User: The target is a MerR family transcriptional regulator from Leptolyngbya sp. FACHB-261.

Target sequence: MRQLLQTINPHQFEISLSYLATYLGIPPDLILRFEQWANVLFVHRKDRGGQFISYRNLIYWLEACVQAIRTCSDHQALQELGQLLKHEIERFTYAADTVAYLHRLWQQRKAQLDLDLNLRSFYTPNPQPLTAPQ

Starting minibinder: MLEEIEKLMRQLRYIIEMLRAGEMEVDSNIAGAIYEGIENLLNMLHELVEDPDSGVSDEEGRELWDQMKEIKEQLESLLKEALQ

Every structure and outcome here is computed rather than measured, with each swap's effect inferred from a prediction of the complex.

The first candidate is Gln11Leu, in the binder's first helix. Gln11 rests against target Trp37 and hydrogen-bonds to the backbone of Ala38. What happens?

Model: Predicted affinity falls sharply, so the starting design remains the baseline. Leucine still meets Trp37, but the hydrogen bond disappears and binder Ile15 loses contact with that ring. The position probably needs a polar tip to engage the target's backbone.

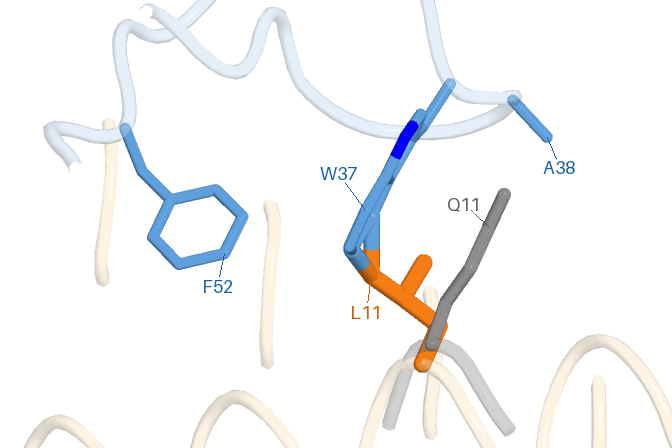
Gln11Leu near target Trp37, Ala38 and Phe52, with the old side chain gray, the new one orange and target residues blue. Only one of the repeated predictions is pictured each time, with dashes for its possible hydrogen bonds; the text follows the consensus of the predictions, so the two can differ.

User: What about Ala33Ser, in the second helix? The alanine only grazes target Asn39, Val40 and Phe92.

Model: This candidate is predicted to bind more tightly and becomes the baseline. Serine keeps those light contacts and also brushes target Ser54 and Arg56. A small hydroxyl group may suit these polar neighbors, though no firm new bond accounts for the gain.

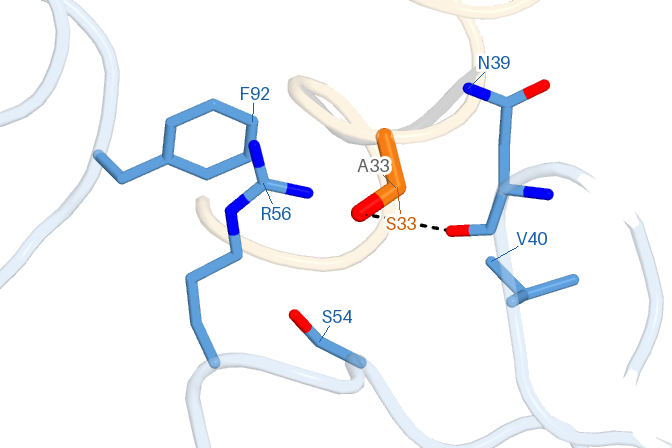
Ala33Ser with target Asn39, Val40, Ser54, Arg56 and Phe92.

User: Next is Tyr14His/Asn40Tyr. Tyr14, in the first helix, lies against target Trp37, Phe42 and Phe52. Asn40, in the second, hydrogen-bonds to target Gln3.

Model: The pair brings a large predicted loss and is dropped. His14 reaches only Trp37, while Tyr40 trades the hydrogen bond for contact with target Gln6. Either swap could be responsible, or both.

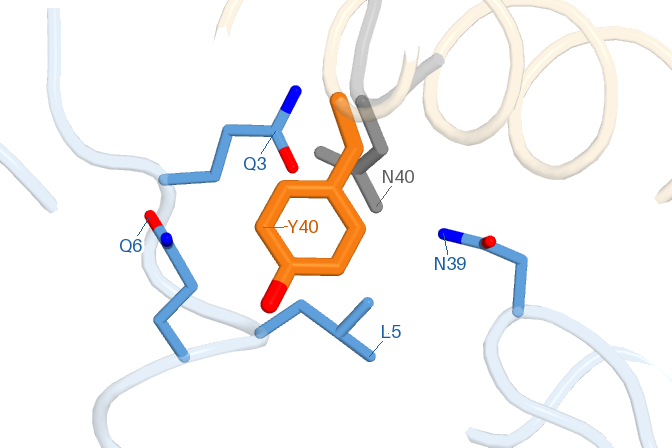
Asn40Tyr with target Gln3, Leu5, Gln6 and Asn39.

User: And Glu36Arg, in the second helix? Glu36 touches target Leu5, hydrogen-bonds to Asn39 and forms a salt bridge with Arg56, although it also sits near the like-charged Glu88.

Model: It is predicted to impair binding severely, so Glu36 stays. The complex is too uncertain for new contacts to be described. A likely cause is that reversing the charge turns attraction to Arg56 into repulsion.

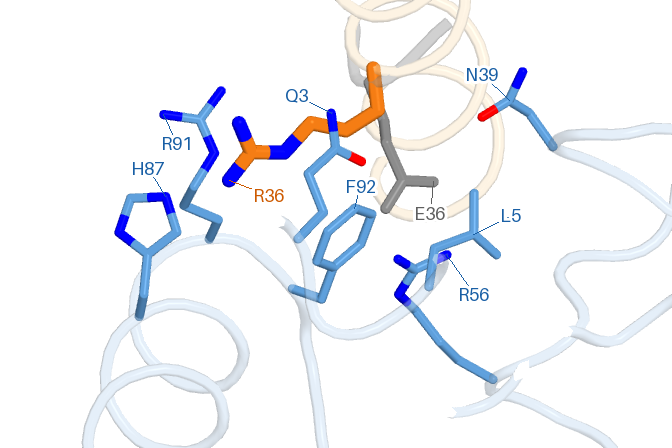
Glu36Arg with target residues including Asn39, Arg56, Arg91 and Phe92.

User: How does Gln11Glu fare? Again, the glutamine contacts target Trp37 and the Ala38 backbone.

Model: Predicted affinity rises, and Glu11 joins Ser33 in the baseline. Glutamate keeps both interactions, so the contacts alone don't explain the gain. Its charged carboxylate may accept a backbone hydrogen bond better than the amide does, something leucine cannot do at all.

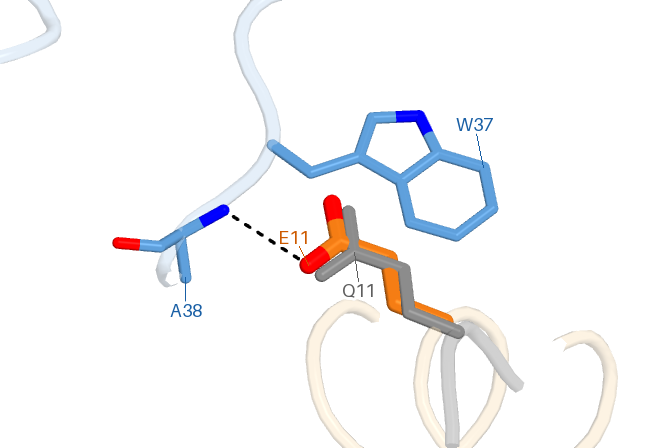
Gln11Glu with target Trp37 and Ala38.

User: Now Ile16Lys/Ile30Leu. Ile16, in the first helix, has no consistent contact with the target. Ile30, in the second, sits against target Phe52, Ile53 and Ser54.

Model: Together they are predicted to improve binding, and both enter the baseline. Lys16 makes no lasting contact either, while Leu30 nestles against target Val40, Phe52 and Ile53. The binder's loop gains hydrogen bonds from the Glu23 backbone to target Arg48 and from Asp27 to target Asn57, plus a salt bridge from Glu25 to Arg48. Meanwhile, binder Glu36 and Glu39 lose some contacts with target Gln3 and Asn39. Leucine may fit the hydrophobic patch better, but neither swap can be credited alone.

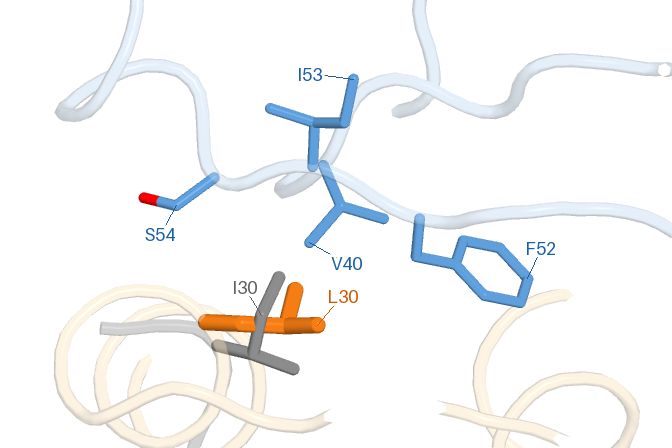
Ile30Leu with target Val40, Phe52, Ile53 and Ser54.

User: What does Glu25Leu do? This loop glutamate makes the salt bridge with target Arg48.

Model: Predicted affinity is essentially unchanged, and the baseline stands. Leucine leans against Arg48 instead, and binder Asn29 loses some contact with target Thr93. The salt bridge seems dispensable, perhaps because nonpolar contact with the arginine's long side chain substitutes for it.

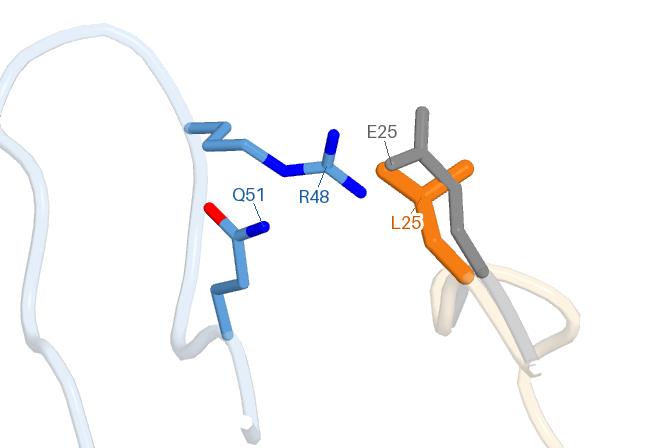
Glu25Leu with target Arg48 and Gln51.

User: Consider Asn29Phe, early in the second helix. Asn29 hydrogen-bonds to target Asn57 and the Thr93 backbone, bonds to Ser54 through its own backbone, and touches Arg56 and Phe92.

Model: The swap is predicted to be harmless but offers no gain, so it isn't kept. Phenylalanine lies against target Arg56, Asn57, Phe92, Thr93 and Tyr94. The position's hydrogen bonds vanish, as do those from binder Asp27 and Ser28, while binder Glu39 regains one to target Gln3. The ring's broad surface may offset the lost polar network.

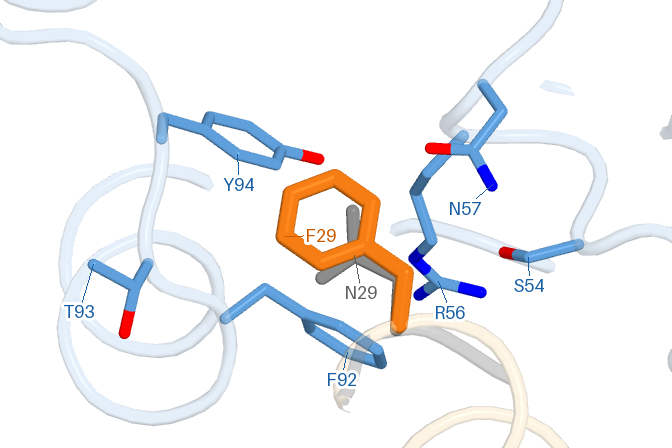
Asn29Phe with target Ser54, Arg56, Asn57, Phe92, Thr93 and Tyr94.

User: And Glu23Arg, in the loop? Glu23 hydrogen-bonds to target Arg48 through its backbone.

Model: There is no appreciable predicted change, and Glu23 remains. Arginine only skims Arg48, and the hydrogen bond is gone. Tolerance of a charge reversal suggests this position is peripheral.

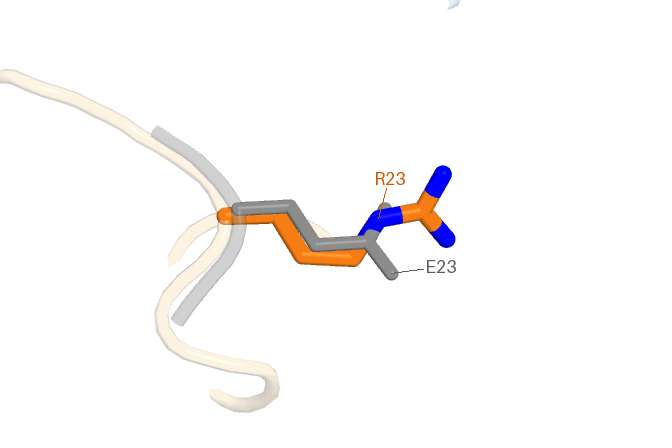
Glu23Arg, with no target residue near enough to be drawn.

User: Next, Met18Ser in the first helix. The methionine covers target Gly50 and Phe52.

Model: The candidate is predicted to bind about as well as the baseline, which is retained. Serine hardly reaches Phe52. Methionine's contact probably adds little, perhaps because binder Tyr14, Ile15, Met24 and Leu30 also surround that ring.

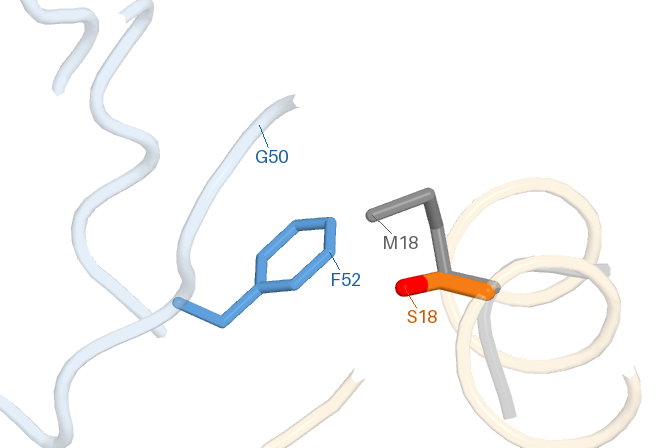
Met18Ser with target Gly50 and Phe52.

User: What about Ser33Phe? In the current baseline, the serine hydrogen-bonds to target Ser54.

Model: Predicted affinity drops steeply, and Ser33 stays. No reliable binding arrangement emerges, so the new contacts are unknown. A site that accommodates alanine and serine plausibly lacks room for an aromatic ring.

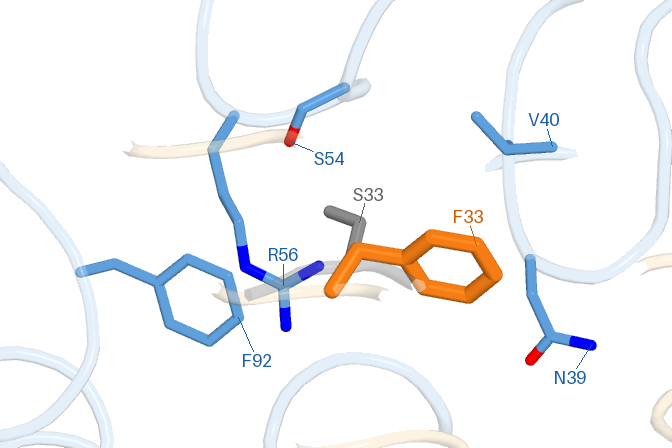
Ser33Phe with target Asn39, Val40, Ser54, Arg56 and Phe92.

User: Then Glu36Gly. Here Glu36 touches target Leu5 and keeps its salt bridge to Arg56.

Model: This one is predicted to bind more weakly and is set aside. Glycine offers only a backbone hydrogen bond to target Gln3. Binder Ser33 picks up a bond to Arg56, but binder Asn29 loses contacts with target Ser54, Arg56 and Thr93. The missing salt bridge is the likely cost, and glycine's flexibility may also loosen the helix.

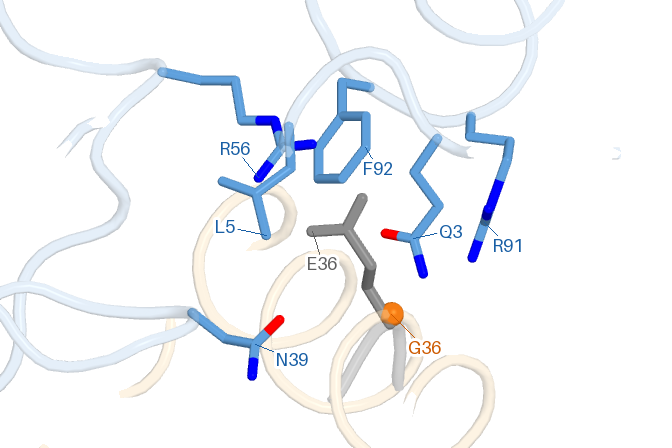
Glu36Gly with target Gln3, Leu5, Asn39, Arg56, Arg91 and Phe92.

User: How does Glu36Arg behave on this newer baseline, where the glutamate contacts target Leu5 and Arg56?

Model: Again the predicted loss is large, and the swap is rejected. This time arginine can be placed: it touches target Gln3, Arg91 and Phe92, with a backbone hydrogen bond to Gln3. It forfeits the salt bridge and brings positive charge close to Arg91, which may explain why it fares worse than glycine.

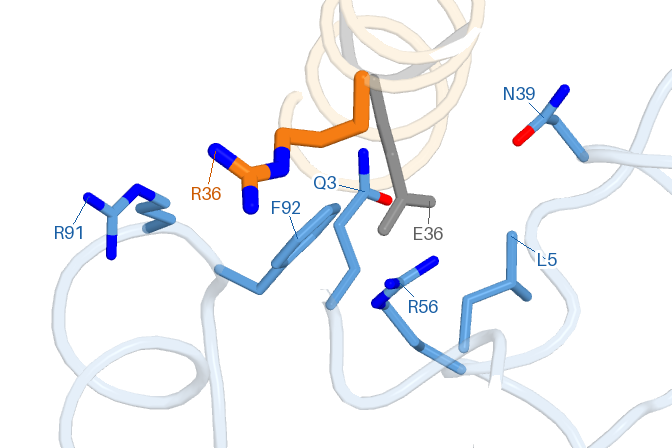
Glu36Arg with target Gln3, Leu5, Asn39, Arg56, Arg91 and Phe92.

User: Now Tyr14Val/Glu39Leu. Tyr14 contacts target Trp37, Phe42 and Phe52, and Glu39, in the second helix, forms a salt bridge with target Arg91.

Model: Predicted binding holds roughly level, so the baseline is unchanged. Val14 touches only Trp37, and Leu39 has no persistent partner. Neither the tyrosine's wider reach nor that salt bridge appears essential here, although paired swaps can mask each other. Lost aromatic contacts are therefore a doubtful explanation for the Tyr14His/Asn40Tyr result.

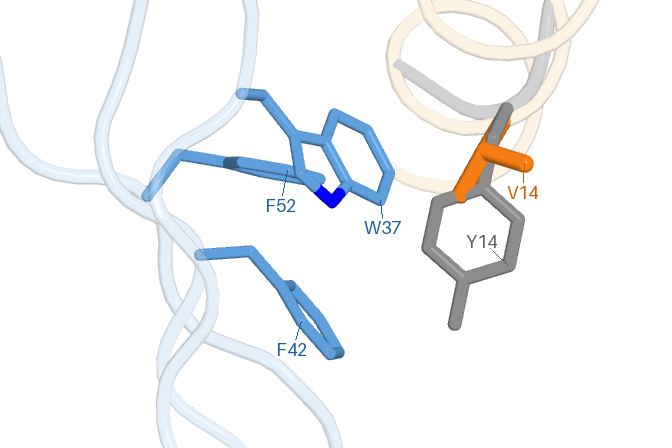
Tyr14Val with target Trp37, Phe42 and Phe52.

User: What of Leu8Ile, in the first helix? Leucine makes only glancing contact with target Ala38 and Asn39.

Model: It is predicted to be neutral and isn't carried forward. Isoleucine settles against Ala38, but a similar hydrophobic side chain at the interface's edge probably changes too little to matter.

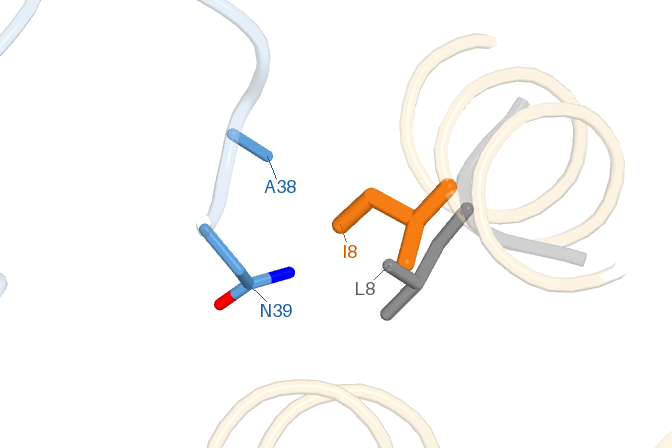
Leu8Ile with target Ala38 and Asn39.

User: Next comes Ser33Asp/Asn40Asp. Ser33 hydrogen-bonds to target Ser54, and Asn40 to target Gln3.

Model: Predicted affinity stays about the same, and neither swap is adopted. Asp33 keeps the Ser54 bond, touches target Val40 and adds a salt bridge to Arg56, while Asp40 bonds to target Asn39 instead of Gln3. However, binder Asp27 and Asn29 lose hydrogen bonds, and binder Glu36 sits near the like-charged target Glu88. These changes may cancel out.

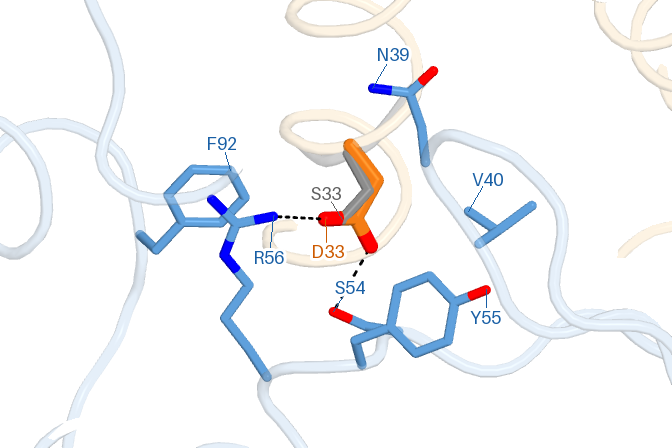
Ser33Asp with target Asn39, Val40, Ser54, Tyr55, Arg56 and Phe92.

User: And Glu36Asn, replacing the glutamate that touches target Leu5 and pairs with Arg56?

Model: The swap is predicted to be harmful, so Glu36 is kept. Asparagine touches target Gln3 and Phe92 and bonds to Gln3 through its backbone, but forms no salt bridge. Binder Ser33 and Glu39 gain hydrogen bonds, while binder Tyr14, Glu23 and Asn29 lose contacts. Alongside glycine and arginine, this suggests that the negative charge matters and polarity alone is insufficient.

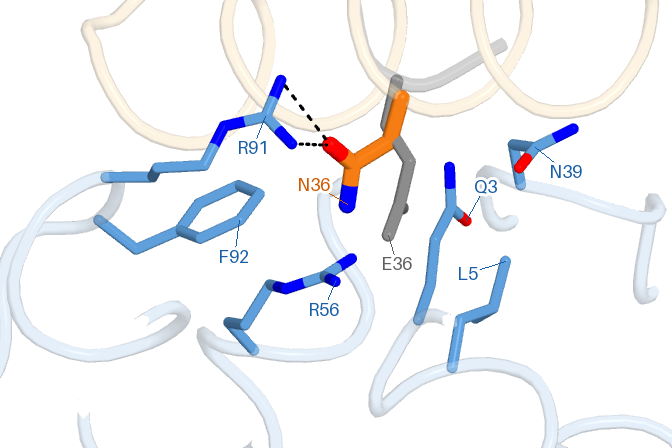
Glu36Asn with target Gln3, Leu5, Asn39, Arg56, Arg91 and Phe92.

User: What happens with Ile15Arg, in the first helix? Isoleucine is tucked against target Trp37 and Phe52.

Model: The candidate is predicted to bind far more weakly and is discarded. Arginine reaches target Val40 and Phe52 but leaves Trp37, and binder Tyr14 loses target Phe42. A long, charged side chain is probably costly to bury in this hydrophobic patch.

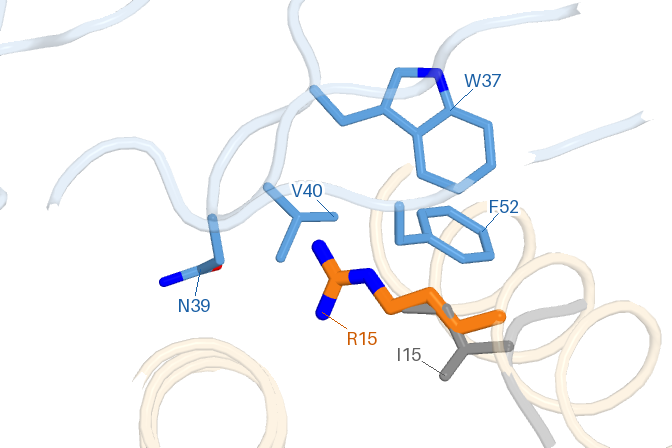
Ile15Arg with target Trp37, Asn39, Val40 and Phe52.

User: And Leu30Lys? The leucine rests against target Val40, Phe52 and Ile53.

Model: A large predicted loss follows, and Leu30 stays. Lysine hydrogen-bonds to the Phe52 backbone but gives up the hydrophobic contacts, and the binder's loop loses its links to target Arg48 and Asn57. The new bond probably cannot repay the cost of placing a charge where isoleucine and leucine both fit.

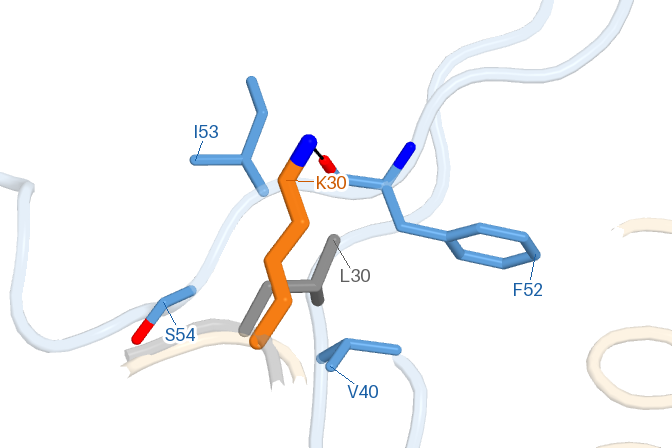
Leu30Lys with target Val40, Phe52, Ile53 and Ser54.

User: Which design comes out best overall?

Model: The one carrying Gln11Glu/Ile16Lys/Ile30Leu/Ala33Ser. It is predicted to bind much more tightly than the starting design, with a confidently modelled interface.

Final sequence: MLEEIEKLMRELRYIKEMLRAGEMEVDSNLAGSIYEGIENLLNMLHELVEDPDSGVSDEEGRELWDQMKEIKEQLESLLKEALQ

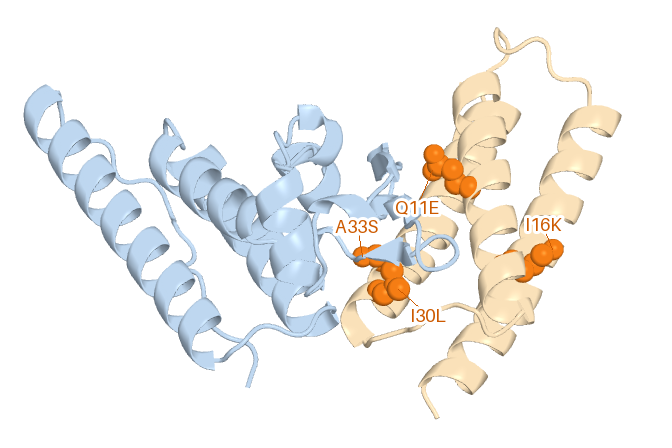
The whole final complex, with the target pale blue, the binder pale orange and the side chains that differ from the start as orange spheres.

User: So what does this target want from a binder?

Model: The predictions favor hydrophobic side chains at binder positions 15 and 30, against the target patch formed by Trp37, Val40, Phe52 and Ile53. Arginine at 15 and lysine at 30 each bring a large predicted loss.

Around that patch, they favor specific polar residues. Position 11 does best with glutamate, which reaches the target's Ala38 backbone, and poorly with leucine. Position 33 suits a small polar residue such as serine beside target Ser54, and bulky rings are best avoided there. Position 36 favors glutamate paired with target Arg56: neutral replacements are predicted to weaken binding, and arginine much more so.

Binder positions 8, 18, 23, 25 and 29 tolerate the swaps tried without predicted gain. Positions 14, 39 and 40 are less certain because they change only in pairs, though Tyr14His/Asn40Tyr is a combination to avoid. The predictions put the hydrophobic patch and positions 11, 33 and 36 ahead of extra contacts at the margins.